Interviewer: The target is 5-formyltetrahydrofolate cyclo-ligase from Planctomycetota, with this sequence: MLYVPIRGEIDPITLASWAISADWDLCIGWGSSRSAVLQPVGVQPEFIAGGTWHRDQCEPDAWDMPVPRAHAPVRTASLTAVIVPGLAFDRRGQRLGRGAGVYDRFLSTLAPHTLRIGVIPDAQLVDALPTEPHDVPMHFVVTEKQVIATASLAP

The starting minibinder is: MTLRELVEYVFEAETEEEALKRLEKLRKKMIKELGKEKAERIAKRARKTIKEMFEVKDEALSKGEKGRQNFNFLRSVAIAQILFLIHN

Predicted starting complex, target first:
Amino acid sequence: MLYVPIRGEIDPITLASWAISADWDLCIGWGSSRSAVLQPVGVQPEFIAGGTWHRDQCEPDAWDMPVPRAHAPVRTASLTAVIVPGLAFDRRGQRLGRGAGVYDRFLSTLAPHTLRIGVIPDAQLVDALPTEPHDVPMHFVVTEKQVIATASLAP
Amino acid sequence: MTLRELVEYVFEAETEEEALKRLEKLRKKMIKELGKEKAERIAKRARKTIKEMFEVKDEALSKGEKGRQNFNFLRSVAIAQILFLIHN
Repeated sequence: MLYVPIRGEIDPITLASWAISADWDLCIGWGSSRSAVLQPVGVQPEFIAGGTWHRDQCEPDAWDMPVPRAHAPVRTASLTAVIVPGLAFDRRGQRLGRGAGVYDRFLSTLAPHTLRIGVIPDAQLVDALPTEPHDVPMHFVVTEKQVIATASLAP
Repeated sequence: MTLRELVEYVFEAETEEEALKRLEKLRKKMIKELGKEKAERIAKRARKTIKEMFEVKDEALSKGEKGRQNFNFLRSVAIAQILFLIHN
């Protein structure tokens, strides 16, 4: 599952293009209401045709996130990998989001084997973030300079 | 070199040909540490990932610094994917 980037987020467009060329289903997170857990929705390859996000095909979801109008529900349990944005990550895979717990609730619904990768600019990697008992850490935190494996990836 | 260091070494190659040569070294070490069946499945996946990555490299790099940054993120995700298969 990917995201359509908003201000300050890493743009996963090349990852989306790679997923299409590798015959993976392209999924976007959809907030049907502010009380609903994010629903992964499948989108057609045409949504990223020419290596760009066709935002004119989108409507804002309940969190004002761009989501393609043409989408179909995907079972969360069928997700192979989730690429997770954030304001910050630490080396333990803890995430600082925009608040409201949208991604935190969604991450708690993932199967244990679903790969969780946090993506940020290297300059936004921090030494430590506060933890709560319900936090779901990333398996990896990746930047343009490095790959950080966390304790959630069993050695 | 550890398996992690060898995975990074494979995907840091400048050409597909060099990446595939480095993958042979990784495959042999994975056989010793993970067993032949698991090592061959991961090596098969890594070979496909290398080819897919180099198919998009020239186009990504043609888009300047932003394209280079996007390609570097793709490479980092590819490394993470292979490491995840090693540990699971």

Designer: Every structure and outcome here is a computed prediction, not an experimental measurement.

Interviewer: The first round puts tyrosine in place of the binder's Gln81, which rests against the target's Trp24. How is binding affected?

Designer: Positively, the prediction says, so we keep it. Tyr81 reaches the target's Trp18 and Leu115 as well as Trp24. An aromatic ring probably suits this greasy patch better than a polar amide.

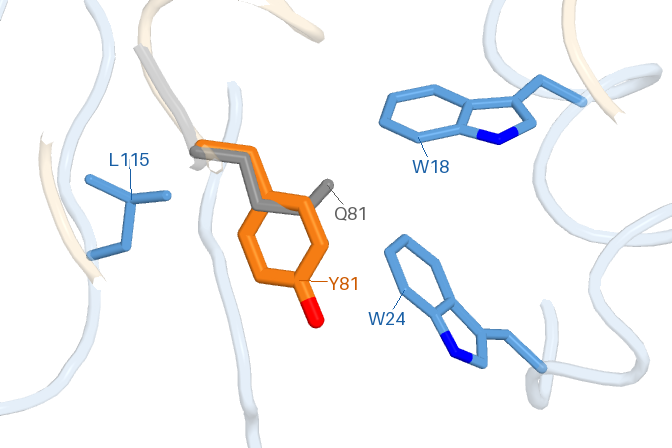
Tyrosine in place of Gln81 beside Trp18, Trp24 and Leu115, with the old side chain gray, the new one orange and target residues blue. In every panel, a dashed line is a polar contact in that particular model; the description keeps to bonds found in a majority of the models.

Interviewer: Next, glutamine replaces both Glu59, which grazes the target's Ser17, Gly50 and Gly51, and Phe84, which lies against its His113, Leu115, His139, Phe140 and Leu153. Is this variant better or worse than the best design so far?

Designer: Neither; predicted binding is about the same, and we leave both behind. Gln59 stays peripheral, while Gln84 retains only Leu115 and Phe140.

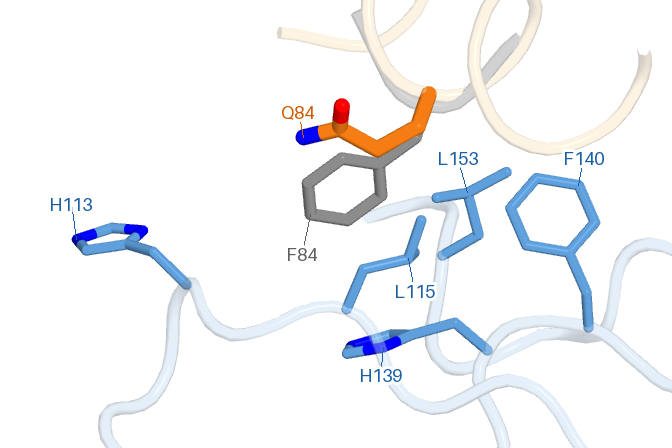
Glutamine in place of Phe84, with the target's His113, Leu115, His139, Phe140 and Leu153.

Interviewer: Glu52 hydrogen-bonds to the target's Trp18 and touches its Ala22. Does serine in its place make the binder stickier?

Designer: Yes, stickier in the model, and Ser52 joins Tyr81. It hydrogen-bonds to the target's Ser21 side chain and the backbone of Ser21 and Ala22. The binder's Lys48 also gains a salt bridge to the target's Asp23. A small, uncharged residue may let the helix settle closer.

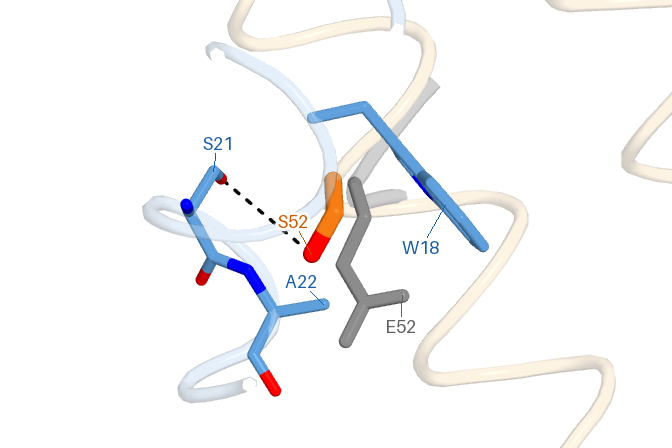
Serine in place of Glu52, with the target's Trp18, Ser21 and Ala22.

Interviewer: Now tyrosine replaces Thr49, which sits on the target's Trp18, and lysine replaces Glu55, which hydrogen-bonds to its Ser21. Should I worry about binding?

Designer: Yes, it is predicted to worsen, so we drop the pair. Tyr49 touches the target's Trp18, Ala22 and Trp24, while Lys55 loses the hydrogen bond. The ring could be crowding the site, but this round cannot separate the two mutations.

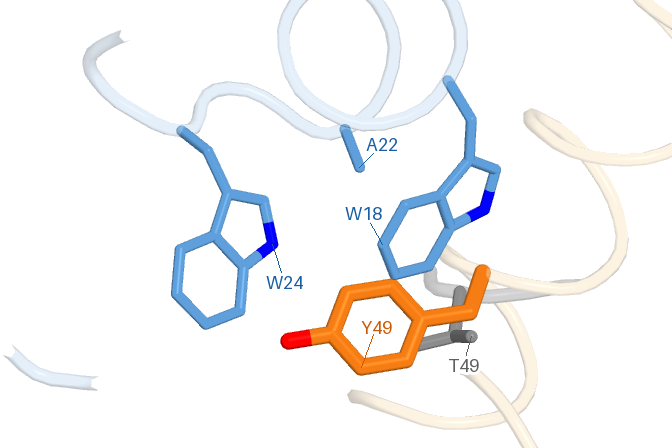
Tyrosine in place of Thr49, with the target's Trp18, Ala22 and Trp24.

Interviewer: Would lysine in place of Glu55, that partner of the target's Ser21, hurt on its own?

Designer: No, the model shows no real effect, and Glu55 stays. Lys55 has no lasting target contact, so the hydrogen bond seems dispensable. That points to Tyr49, or the combination, for the previous loss.

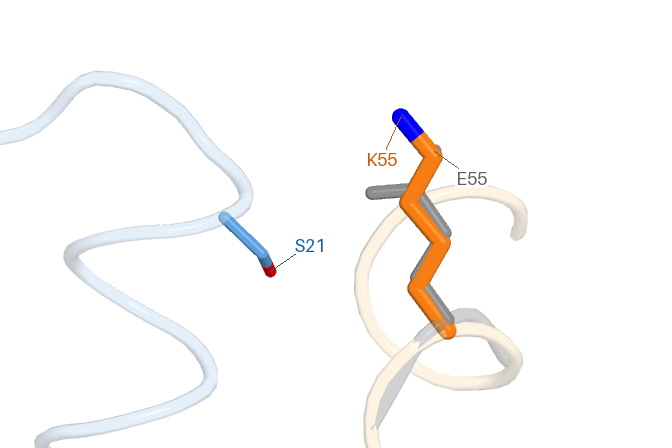
Lysine in place of Glu55, with the target's Ser21.

Interviewer: How is binding affected by leucine in place of Glu59, which only brushes the target's Ser17, Gly50 and Gly51?

Designer: It isn't, really, by prediction, so we keep glutamate. Leu59 settles against both glycines, but they offer no side chains to nest among, which may be why it gains nothing.

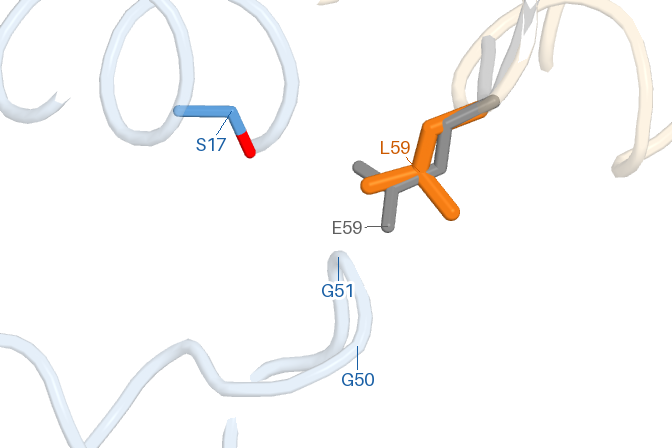
Leucine in place of Glu59, with the target's Ser17, Gly50 and Gly51.

Interviewer: Arginine replaces both Lys48, which contacts the target's Ala22 and pairs with its Asp23, and Leu83, which leans on its Phe140. Is that a better or worse one to order?

Designer: Neither, computationally, and we pass on it. Arg48 keeps the salt bridge but loses Ala22, and Arg83 still leans on Phe140. Arginine's charge and long hydrocarbon stem plausibly cover both jobs.

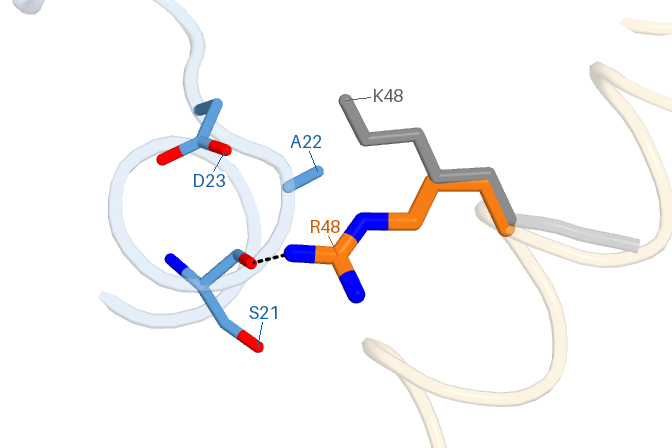
Arginine in place of Lys48, with the target's Ser21, Ala22 and Asp23.

Interviewer: Histidine replaces Val56, which touches the target's Ser17 and Trp18, and isoleucine replaces Phe73, nestled among its Ile10, Ile120, Thr143 and Glu144. Is that stickier?

Designer: No, about equally sticky in the model, so neither stays. His56 gives up Trp18 but hydrogen-bonds to the backbone of Ser17. Ile73 trades Ile120 for the target's Leu15 and Val119, suggesting that this pocket accepts different hydrophobic shapes.

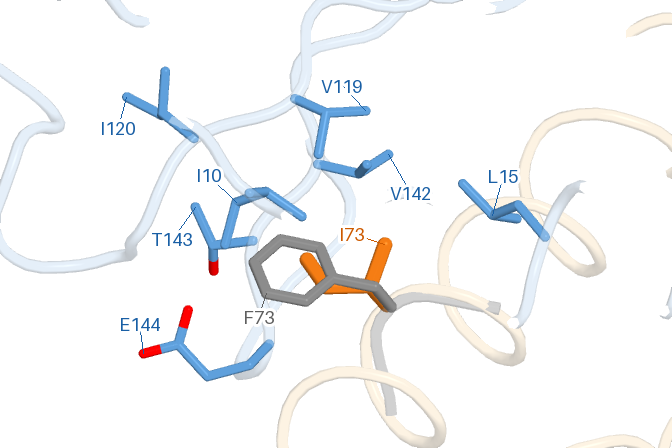
Isoleucine in place of Phe73, with the target's Ile10, Leu15, Val119, Ile120, Val142, Thr143 and Glu144.

Interviewer: Aspartate replaces Tyr81, now against the target's Trp24 and Leu115, and methionine replaces Phe84, against its Leu115, His139, Phe140 and Leu153. Might that wreck binding?

Designer: Yes, predicted binding falls sharply, and we discard both. Asp81 loses Trp24 and hardly reaches Leu115, whereas Met84 loses only Leu153. The binder's Lys48 salt bridge also goes. I suspect the charge in a greasy patch, though neither mutation is isolated.

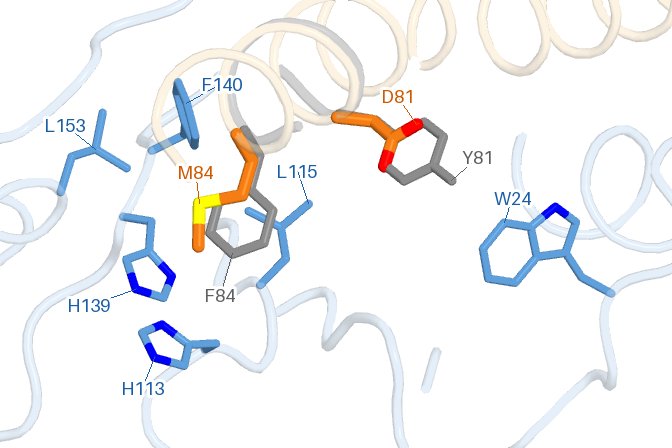
Aspartate in place of Tyr81 and methionine in place of Phe84, with the target's Trp24, His113, Leu115, His139, Phe140 and Leu153.

Interviewer: Arg4 hydrogen-bonds to the backbone of the target's Val147. Would histidine in its place hurt?

Designer: No, the prediction hardly moves, and Arg4 remains. The shorter His4 only skims Val147, so that bond probably contributes little.

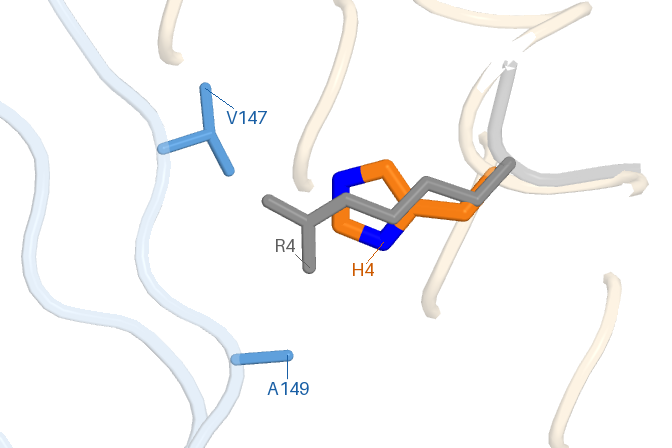
Histidine in place of Arg4, with the target's Val147 and Ala149.

Interviewer: What happens to binding with aspartate alone in place of Phe84, which covers the target's Leu115, His139, Phe140 and Leu153?

Designer: Very little, according to the model, and we retain Phe84. Asp84 touches only Leu115, so the contacts don't explain this tolerance. It does strengthen my suspicion of Asp81 in the earlier pair.

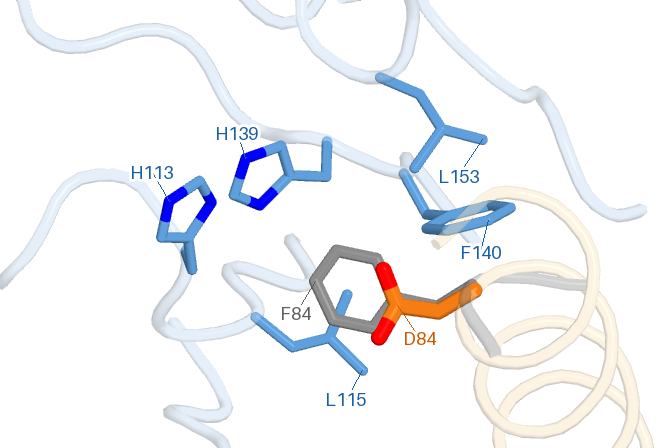
Aspartate in place of Phe84, with the target's His113, Leu115, His139, Phe140 and Leu153.

Interviewer: Tyrosine replaces Leu74, which lies on the target's Thr14, Leu15 and Trp18, and valine replaces Phe84 on that same Phe140 patch. Better or worse?

Designer: Far worse in predicted binding, so both go. Tyr74 loses Leu15, and Val84 holds only Leu115 and Phe140. Since position 84 tolerates even aspartate, a poor fit for the bulky Tyr74 is the likelier cause, though valine could contribute.

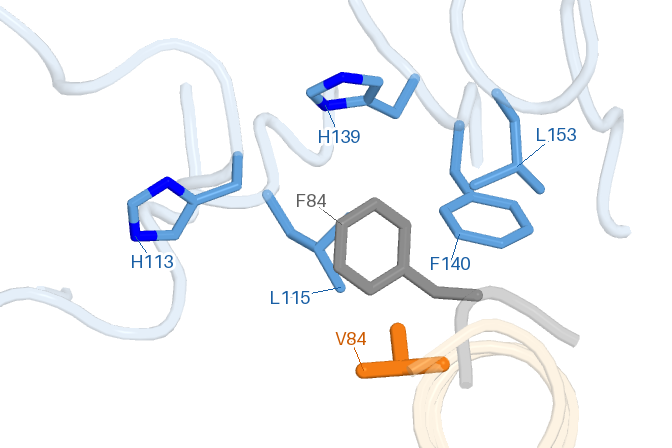
Valine in place of Phe84, with the target's His113, Leu115, His139, Phe140 and Leu153.

Interviewer: Lysine again replaces Glu55, which bonds to the target's Ser21, and arginine replaces Ala60, which just reaches its Thr14. Is the binder stickier?

Designer: No, it is modelled as less sticky, and we reject the pair. Lys55 loses its bond, while Arg60 hydrogen-bonds to the target's Thr14, Ser17 and Gly51 backbone. The binder's Lys63 loses its own bond to Gly51. Lys55 alone is neutral, so Arg60 or the pairing seems responsible, perhaps by disturbing neighboring contacts.

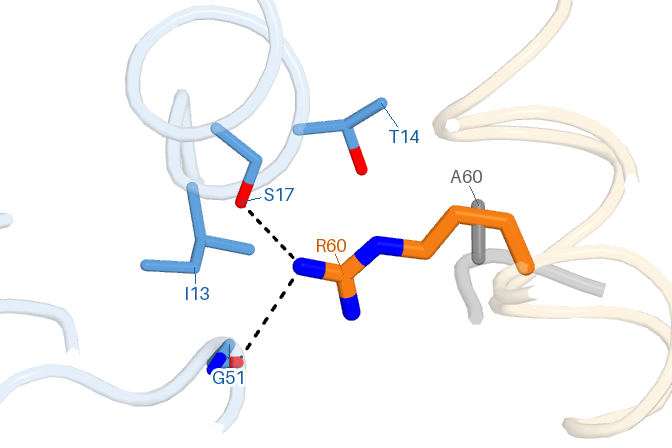
Arginine in place of Ala60, with the target's Ile13, Thr14, Ser17 and Gly51.

Interviewer: Histidine replaces Phe71, which grazes the target's Thr14, and asparagine replaces His87, which rests on its Leu153. Should I be worried?

Designer: No, predicted binding is left about where it was, and neither is adopted. His71 makes no stable target contact, and Asn87 still meets Leu153. Both positions look peripheral.

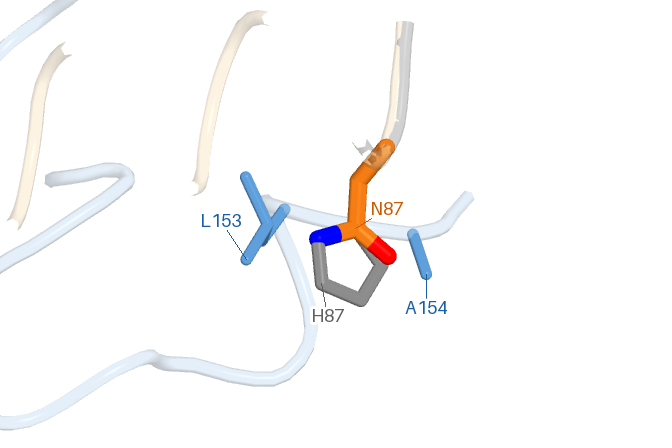
Asparagine in place of His87, with the target's Leu153 and Ala154.

Interviewer: Arginine replaces Gln69, which touches the target's Glu144, and leucine replaces Ala78, which has no consistent target contact. Would that hurt?

Designer: No, it is predicted to help, and we keep both. Arg69 scarcely touches Glu144, but Leu78 reaches the target's Trp18, and the binder's Lys66 gains a salt bridge to the target's Asp11. Covering more of the tryptophan is a plausible reason, though neither mutation appears alone.

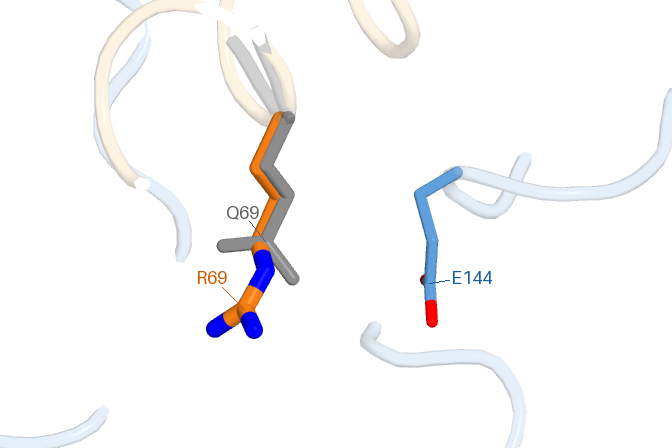
Arginine in place of Gln69, with the target's Glu144.

Interviewer: Which design is best overall?

Designer: That one, carrying Ser52, Arg69, Leu78 and Tyr81. It is predicted to bind far better than the start, with a confidently modelled interface. Its sequence is: MTLRELVEYVFEAETEEEALKRLEKLRKKMIKELGKEKAERIAKRARKTIKSMFEVKDEALSKGEKGRRNFNFLRSVLIAYILFLIHN

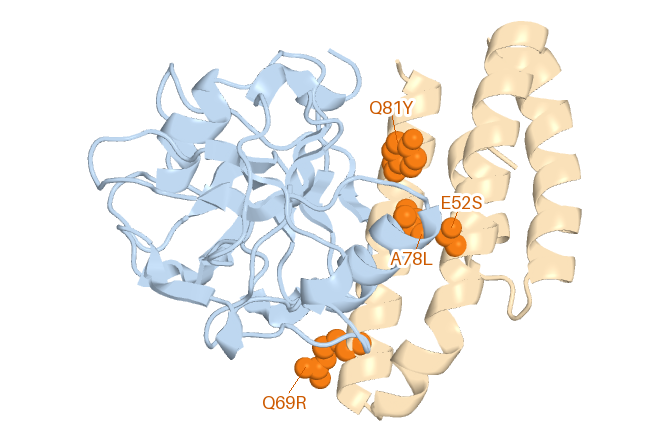
The final complex, with the target pale blue, the binder pale orange and side chains that differ from the start as orange spheres.

Interviewer: So what does this target want from a binder?

Designer: The predictions favor hydrophobic cover, mainly from the binder's fourth helix, over the target's Leu15, Trp18, Trp24 and Leu115. That means an aromatic at binder position 81, leucine at 74 and probably leucine at 78, with a nonpolar residue at 73 in the neighboring pocket. On the third helix, they favor a small hydrogen-bonding residue at 52, with a positive charge at 48 facing the target's Asp23. Binder positions 4, 55, 59 and 84 look forgiving.

The things to avoid, all inferred from paired mutations, are a negative charge at 81 and bulkier residues at 49, 60 and 74. Extra contacts alone do not guarantee better predicted binding.